# Nanobody substitutions against a bacterial KTSC domain-containing protein

The target, a KTSC domain-containing protein from bacteria: MIKTLTKVNSSMVYAVGYDPDEELLEVVFTSGKIWGYENVPKEEYKSLINSRSIGSYMKENIIDCYPDFSIS

The starting nanobody, numbered sequentially like the target: QVQLVESGGGSVQAGGSLRLSCVASGDIDDIYTIGWFRQAPGKEREGVAALLIHGGFTYYADSVKGRFTVSLDNAKNTVYLQMNSLKPEDTALYYCAAGRVLFRYALRPNVYDYWGQGTQVTVSA

Co-folded model of the target and the binder:
């Protein structure tokens, strides 16, 4: 769903959401922290949600790879 | 389907306190964010506060920061809005809303799926 949070199966990530108009990825971590990632292309989001391990994908391809900010 | 029922509204003098409650029932596993909104006569509905159910993170409109606190009682499926140091400009019909919205949009009323009926708060000078 565009512009909504969706639960995912991950020990690290509780839910993700994406706004393609803003290229904004929101990630709710199981710790309770919420982070936003800017300038995330739609294809990167699609790769994330279709990956075998969302936690590993986050560590390898998202964290420290895009301008980010803590929402929480 | 999710049902939301607000309560706790009333009349107080400026400087007083009220606590609003929002009881959620139904398919509550489908909601991630609870928002409090208010609408004064002749004005648009505006976001007051929001809570992310997972982790309990909260966000407030600037006009209520430091005066209002939102909290969650998971055992009772109830979200509270504690309103302290109330001002006449806080007079409004208060609503709780629930949805799966991105938290960036948590104070935008038109992105929420479920709404309560509203409870009136009146603050006299």
């Amino acid at each position: 769903m565009i512009k909504t949070l969706t639960k995912v199966n991950s020990s690290m990530v509780y839910a993700v959401g994406y706004d393609p108009d803003e290229e904004l990825l929101e990630v709710v971590f199981t710790s309770g922290k919420i982070w936003g990632y800017e300038n995330v292309p739609k294809e990167e989001y699609k790769s994330l949600i279709n990956s075998r391990s969302i936690g590993s994908y986050m560590k390898e391809n998202i964290i420290d790879c895009y301008p980010d900010f803590s929402i929480s | 389907q999710v049902q939301l029922v607000e309560s706790g509204g009333g009349s107080v003098q400026a400087g007083g306190s009220l606590r609003l409650s929002c009881v959620a029932s139904g398919d509550i596993d489908d909601i991630y964010t609870i928002g409090w909104f208010r609408q004064a006569p002749g004005k648009e509905r505006e976001g007051v506060a929001a809570l992310l159910i997972h982790g309990g993170f909260t966000y407030y409109a600037d006009s209520v920061k430091g005066r209002f606190t939102v909290s969650l009682d998971n055992a009772k499926n109830t979200v509270y809005l504690q309103m302290n140091s109330l001002k006449p400009e806080d007079t409004a019909l208060y609503y709780c809303a629930a949805g799966r919205v991105l938290f960036r949009y948590a104070l935008r009323p038109n992105v929420y799926d479920y709404w309560g009926q509203g409870t009136q708060v009146t603050v006299s000078a």

Every structure and binding effect described here is computed, and none is measured.

## Step 1: L102R

The binder's L102, in CDR3, rests against target residues K3, T4, L5, G17 and E26. Does L102R improve or worsen predicted binding?

It worsens it. The model finds no reliable placement for the variant, so there are no new contacts to read. Arginine could in principle pair with the target's E26, but a long, charged side chain is probably a poor fit for the space that leucine fills. The starting design remains the parent, the best design so far and the base for the next step.

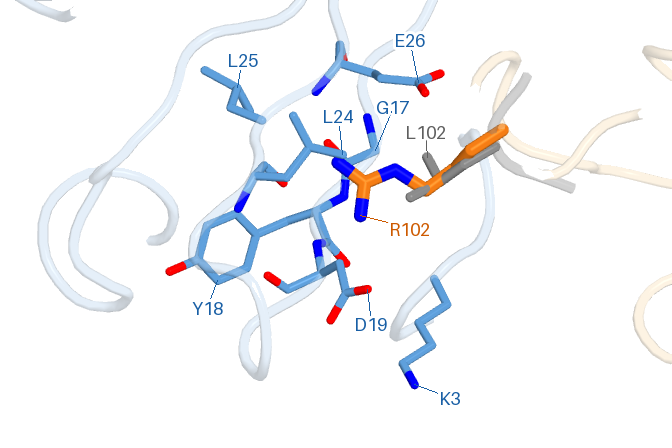
L102R near target K3, G17, D19 and E26, with the old side chain in gray, the new one in orange and target residues in blue. Only one of the repeated predictions is pictured each time, with dashes for its possible hydrogen bonds; some don't hold up in repeat predictions, and the text doesn't count them.

## Step 2: L102A

The same binder leucine spans the target's K3 to L5 loop and the strand residues G17 and E26. Does trimming it with L102A represent an improvement?

No, it is a predicted regression, again without a dependable pose. Alanine adds no charge and can hardly crowd its neighbors, so the likely cost is the lost nonpolar contact. The parent keeps L102.

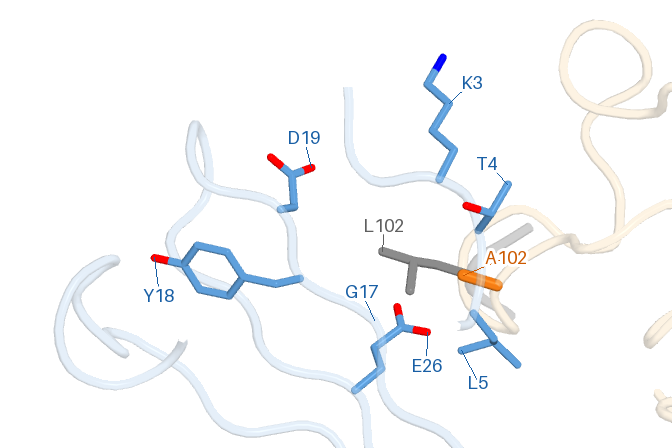
L102A beside target K3, T4, L5, G17 and E26.

## Step 3: Y32H and G55D

In CDR1, the binder's Y32 lies against target L5, T6 and K7 and hydrogen-bonds to the K7 backbone. G55, in CDR2, only grazes target G32. Should Y32H with G55D be considered a gain-of-binding variant?

No, it is predicted to lose binding, and its position on the target becomes uncertain. Histidine may fall short of the tyrosine's contacts, or aspartate may restrict a loop that needs glycine's flexibility. The two effects cannot be separated, and neither substitution is kept.

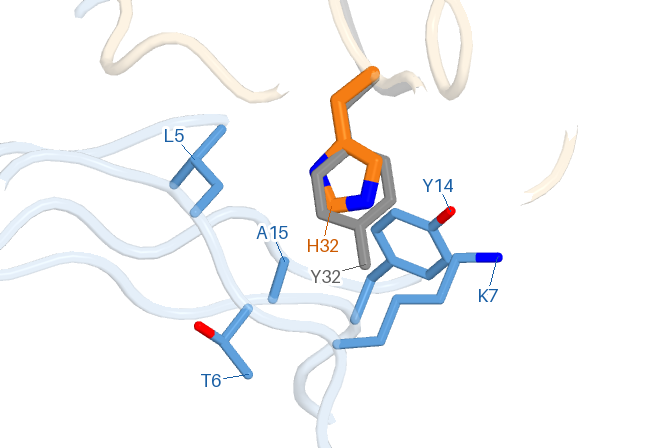
Y32H near target L5, T6 and K7.

## Step 4: L102F

The binder's L102 sits against target G17, which has no side chain, as well as K3, T4, L5 and E26. What happens to predicted affinity when L102F is introduced?

It falls, and no convincing complex emerges. Phenylalanine is nonpolar like leucine, so hydrophobicity alone seems insufficient. Together with the arginine and alanine results, this suggests a site suited to leucine's size and branched shape. The parent is unchanged.

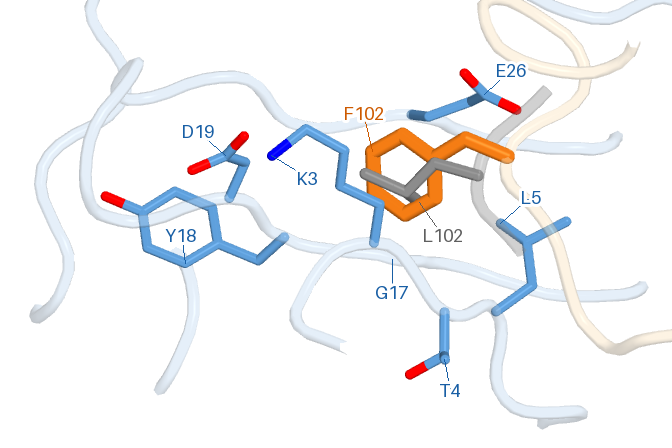
L102F among target K3, L5, G17, Y18 and E26.

## Step 5: I31T

The binder's I31, in CDR1, makes no lasting contact with the target. Does I31T improve complementarity at the interface?

Yes, predicted binding improves, and this variant becomes the parent. T31 settles against target K7 and Y14. The binder's D30 now touches and hydrogen-bonds to Y14, and its F57 reaches target G32. In exchange, binder Y32 gives up its contacts with target L5, T6 and K7.

Threonine is branched like isoleucine but smaller and more polar, which may suit a spot beside a lysine and a tyrosine. The benefit could also come from the wider rearrangement of CDR1 contacts.

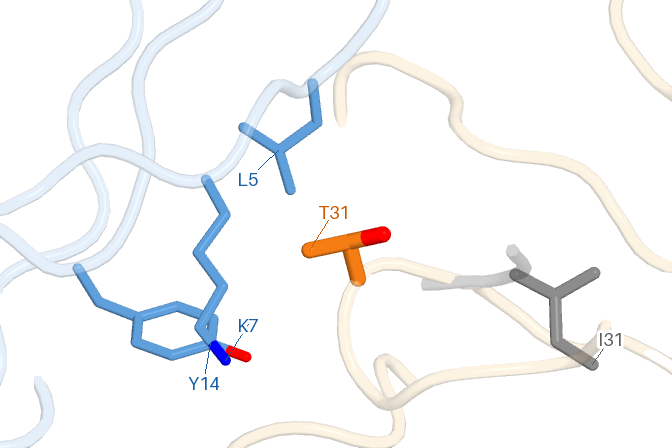
I31T near target L5, K7 and Y14.

## Step 6: L52E and R104G

The binder's L52, in CDR2, covers a nonpolar patch around target V28. R104, in CDR3, leans on target L24 and hydrogen-bonds to E26 through its backbone. Would passing over L52E with R104G mean missing a better binder?

No, predicted binding declines sharply and no trustworthy pose remains. Glutamate would put a charge on a greasy surface, while glycine would remove side-chain packing and loosen CDR3. Either or both could be responsible, and the pair is discarded.

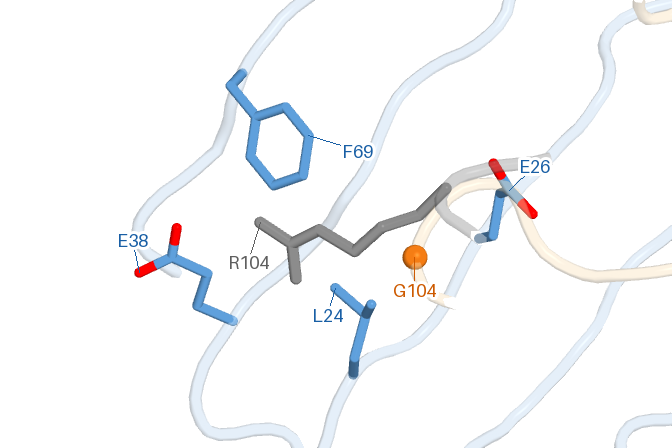
R104G near target L24, E26, E38 and F69.

## Step 7: D30E

The binder's D30 touches target Y14 and forms a hydrogen bond with it. Does lengthening it with D30E improve or worsen predicted binding?

Neither; it looks neutral. E30 still touches Y14 but loses the hydrogen bond, while binder H54 gains one to the backbone of target F29. These changes may offset each other, or the bond to Y14 may simply be worth little. The parent keeps D30.

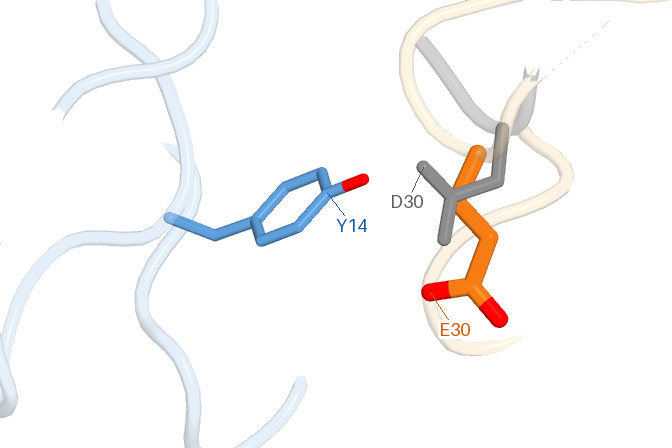
D30E beside target Y14.

## Step 8: L102K

In the current parent, binder L102 contacts target K3, G17 and E26. Does the L102K variant represent an improvement?

No, it is a large predicted regression, with no credible placement on the target. As with arginine, the nearby acidic E26 does not appear to make a positive charge worthwhile. Lysine lacks leucine's compact branching and may also be repelled by target K3. L102 stays.

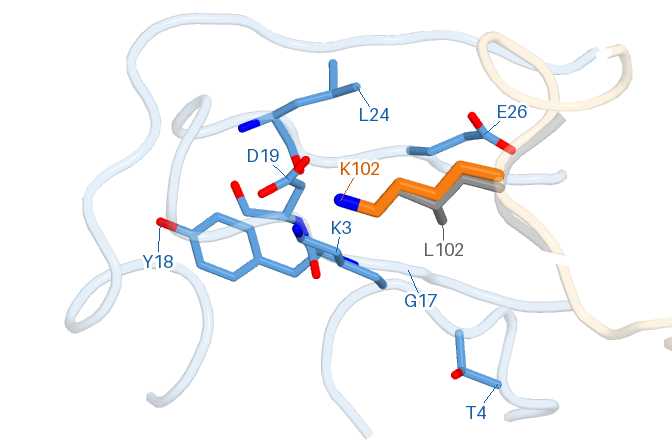
L102K near target K3, G17, D19 and E26.

## Step 9: H54F

The binder's H54, in CDR2, lies against target Y14 and V28, both on strands. Should H54F be considered a gain-of-binding variant?

Yes, the predicted gain is large, and H54F joins I31T in the parent. F54 touches the same two residues, while binder D30 loses its contact and hydrogen bond with Y14. The list of contacts therefore does not explain the gain. One possibility is that a larger, nonpolar ring covers the tyrosine and valine better than histidine does in this setting.

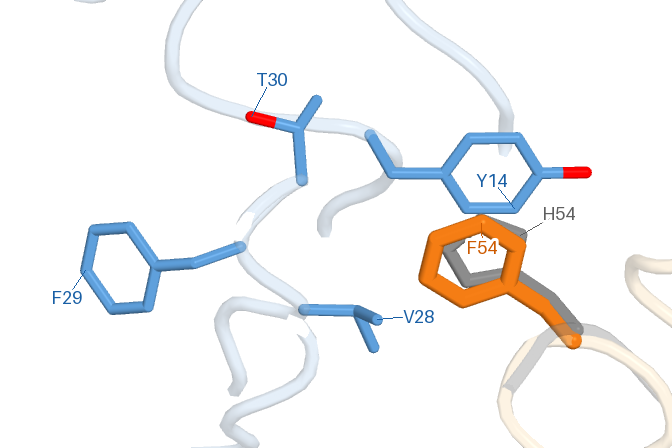
H54F beside target Y14, V28, F29 and T30.

## Step 10: L52V

The binder's L52 now reaches target L5 and V28. What happens to predicted affinity when L52V is introduced?

It falls. V52 holds no consistent contact with the target, and two other contacts disappear: binder F57 with target K33, and binder R104 with target F69. Binder D30 regains its hydrogen bond to Y14 and L102 touches target D19, but these do not compensate. Valine is one carbon shorter than leucine and probably cannot reach the nonpolar patch, so the parent retains L52.

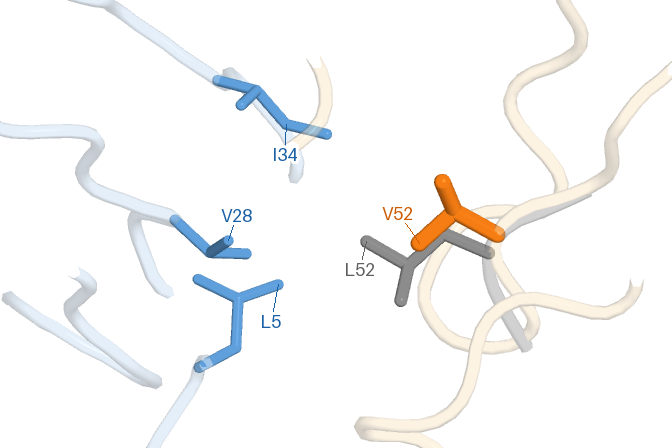
L52V near target L5, V28 and I34.

## Step 11: F54L and L102F

The binder's F54 rests on target Y14 and V28, and its L102 on K3, G17 and E26. Does exchanging the two residue types, with F54L and L102F, improve complementarity?

No, predicted binding is much worse, and the model cannot settle on a pose. L102F was already unfavorable alone in step 4, which makes it the likelier cause. This pair says little about F54L itself, and neither substitution is carried forward.

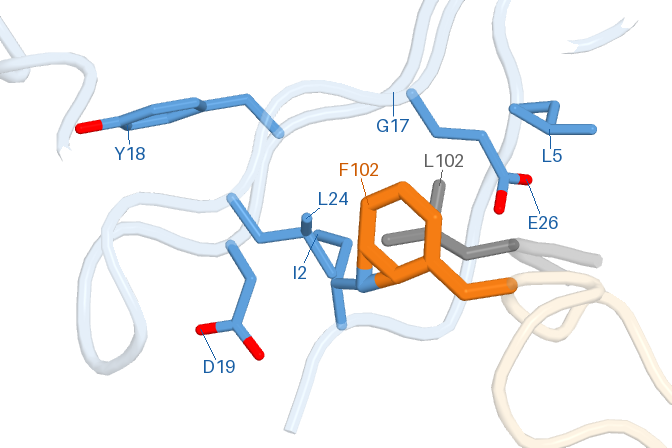
L102F near target L5, G17, D19, L24 and E26.

## Step 12: F54L and F57N

Both positions are in the binder's CDR2, where F54 contacts target Y14 and V28, and F57 lies across G32, K33 and I34. Would passing over F54L with F57N mean missing a better binder?

Yes, the pair is predicted to bind better, and both substitutions enter the parent. N57 hydrogen-bonds to target S72 and the G32 backbone while touching I34 and S72. L54 keeps only the Y14 contact. Elsewhere, binder D30 forms a salt bridge with target K7, and T31 leaves Y14.

Asparagine's amide can both donate and accept hydrogen bonds, so it plausibly suits these polar groups better than a phenyl ring. Neither substitution is tested alone, however, so the credit belongs to the pair.

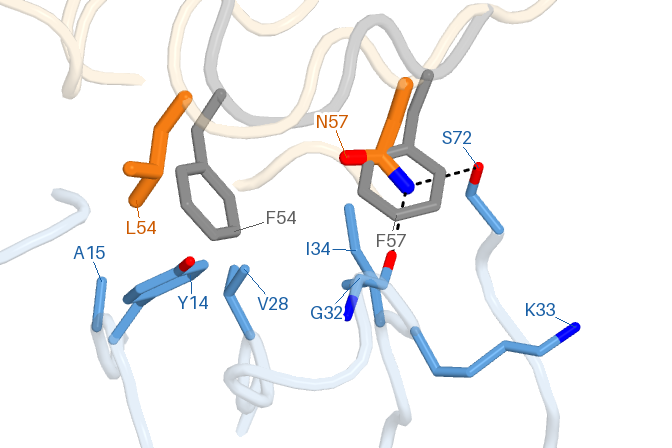
F57N and F54L with target Y14, V28, G32, I34 and S72.

## Step 13: T58V and F103Y

The binder's T58, in CDR2, just brushes target S72. F103, in CDR3, nestles against target I34, I71 and S72, and its backbone hydrogen-bonds to E26. Does T58V with F103Y improve or worsen predicted binding?

It worsens it greatly, and the parent stands. V58 has no persistent target contact. Y103 keeps the backbone bond and touches L5, E26, I34 and I71, but no longer S72. Binder L52 loses target L5 and V28, and N57 loses its bond to the G32 backbone. A new hydrogen bond from binder D30 to Y14 and a contact from L102 to L5 do not make up the difference.

The added hydroxyl may sit poorly among nonpolar residues and displace CDR2, though T58V could also disturb that loop.

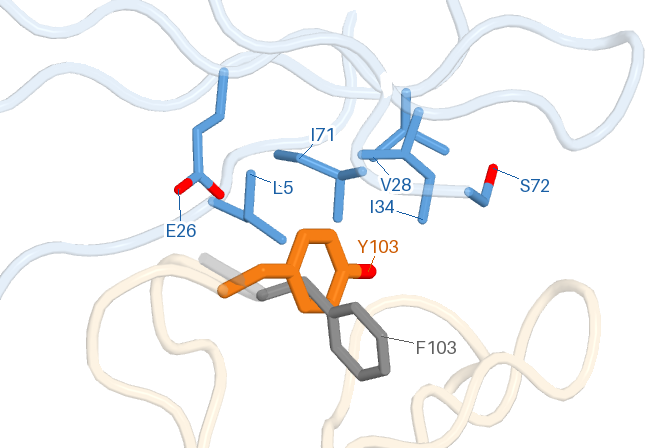
F103Y among target L5, E26, V28, I34, I71 and S72.

## Step 14: L102Y and R104K

The binder's L102 touches target K3, G17 and E26. Its R104 lies along L24, F69 and I71, with a backbone hydrogen bond to E26. Does L102Y with R104K represent an improvement?

No, it is a severe predicted regression with no well-defined complex, and both substitutions are dropped. A tyrosine at 102 probably has the same shape problem as phenylalanine. R104K preserves the charge and looks milder, but its own effect is unknown.

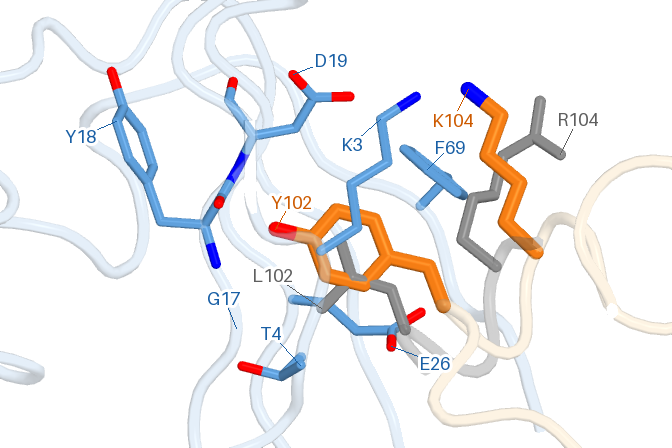
L102Y and R104K near target K3, G17, D19, E26 and F69.

## Step 15: F103V and Y105R

The binder's F103 sits against target I34, I71 and S72 and bonds to E26 through its backbone. Y105, also in CDR3, touches and hydrogen-bonds to target D19. Should F103V with Y105R be considered a gain-of-binding variant?

No, the predicted loss is large, and the binder has no secure placement. Valine would probably leave a gap beside the two isoleucines. Arginine could pair with D19 but may not reproduce the tyrosine's packing. The blame cannot be divided, and the parent keeps both aromatic residues.

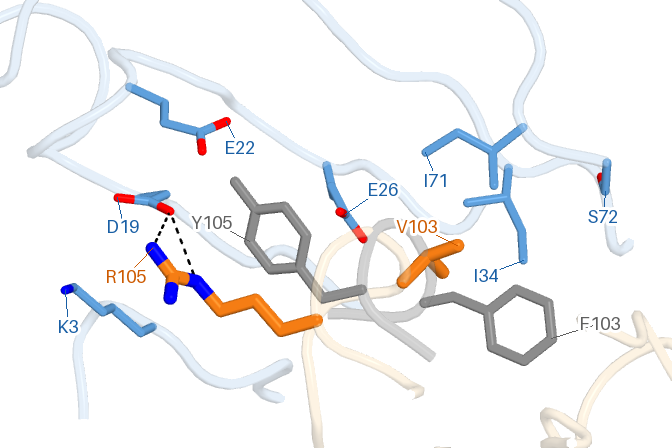
F103V and Y105R near target D19, E22, E26, I34 and I71.

## Step 16: L54H and R104F

The binder's L54 touches target Y14, while R104 contacts L24, F69 and I71 and bonds to E26 through its backbone. What happens to predicted affinity when L54H, which restores the starting residue, is introduced with R104F?

It rises, and both substitutions are kept. H54 stays on Y14, and F104 retains all of the arginine's contacts, including the backbone bond. Binder T31 returns to Y14, while D30 loses its salt bridge with K7 and L52 loses target L5.

The three target side chains around position 104 are all nonpolar, so phenylalanine plausibly suits them better than arginine. Histidine did much worse than phenylalanine at 54 in step 9, which also points toward R104F, but no variant isolates its contribution.

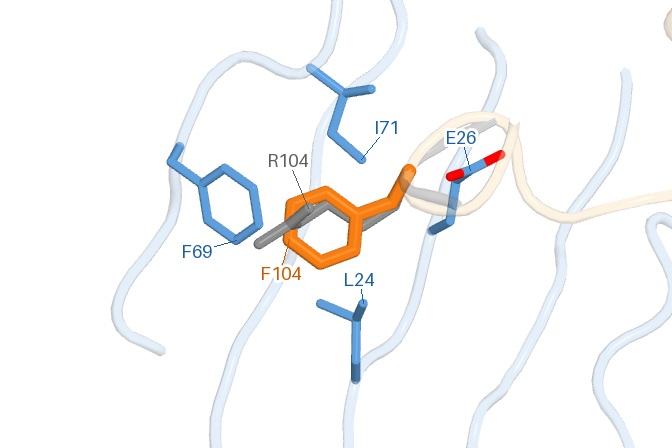
R104F beside target L24, E26, F69 and I71.

## Which design comes out best?

The step 16 variant does. It differs from the start by I31T, F57N and R104F, has a confidently modelled interface, and is predicted to bind far better.

Its sequence: QVQLVESGGGSVQAGGSLRLSCVASGDIDDTYTIGWFRQAPGKEREGVAALLIHGGNTYYADSVKGRFTVSLDNAKNTVYLQMNSLKPEDTALYYCAAGRVLFFYALRPNVYDYWGQGTQVTVSA

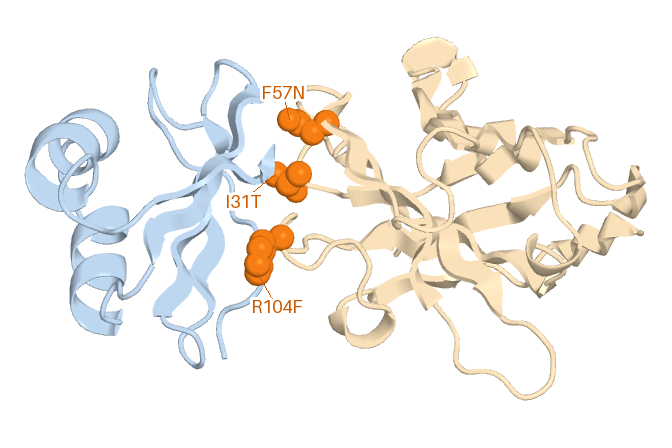
The whole final complex, with the target in pale blue, the binder in pale orange and the side chains that differ from the start as orange spheres.

## What does this target want from a binder?

The predictions favor a CDR3 held by backbone hydrogen bonds, from binder R100 to target L5 and from positions 103 and 104 to target E26. Between them, position 102 favors leucine against target K3, T4, G17, Y18 and E26. Phenylalanines at 103 and 104 cover the nonpolar surface of target L24, I34, F69 and I71, and binder Y105 hydrogen-bonds to target D19. The preferences at 103 to 105 rest only on paired substitutions.

In CDR2, the models favor leucine at 52, long enough to reach target V28, and a side chain at 54 that packs against Y14. Phenylalanine beats histidine there in the only direct comparison, but is untested alongside N57 or F104. Asparagine at 57 supplies hydrogen bonds to target G32 and S72. In CDR1, a small, polar threonine at 31 is favored beside target K7 and Y14, while aspartate and glutamate do about equally well at 30.

The predictions argue most clearly against making position 102 smaller, aromatic or positively charged, and against shortening 52. They also discourage, less directly, a charge at 52, tyrosine or valine at 103, and glycine at 104. Across these steps, they favor side chains that fit the target's nonpolar patches over charges placed near its acidic residues.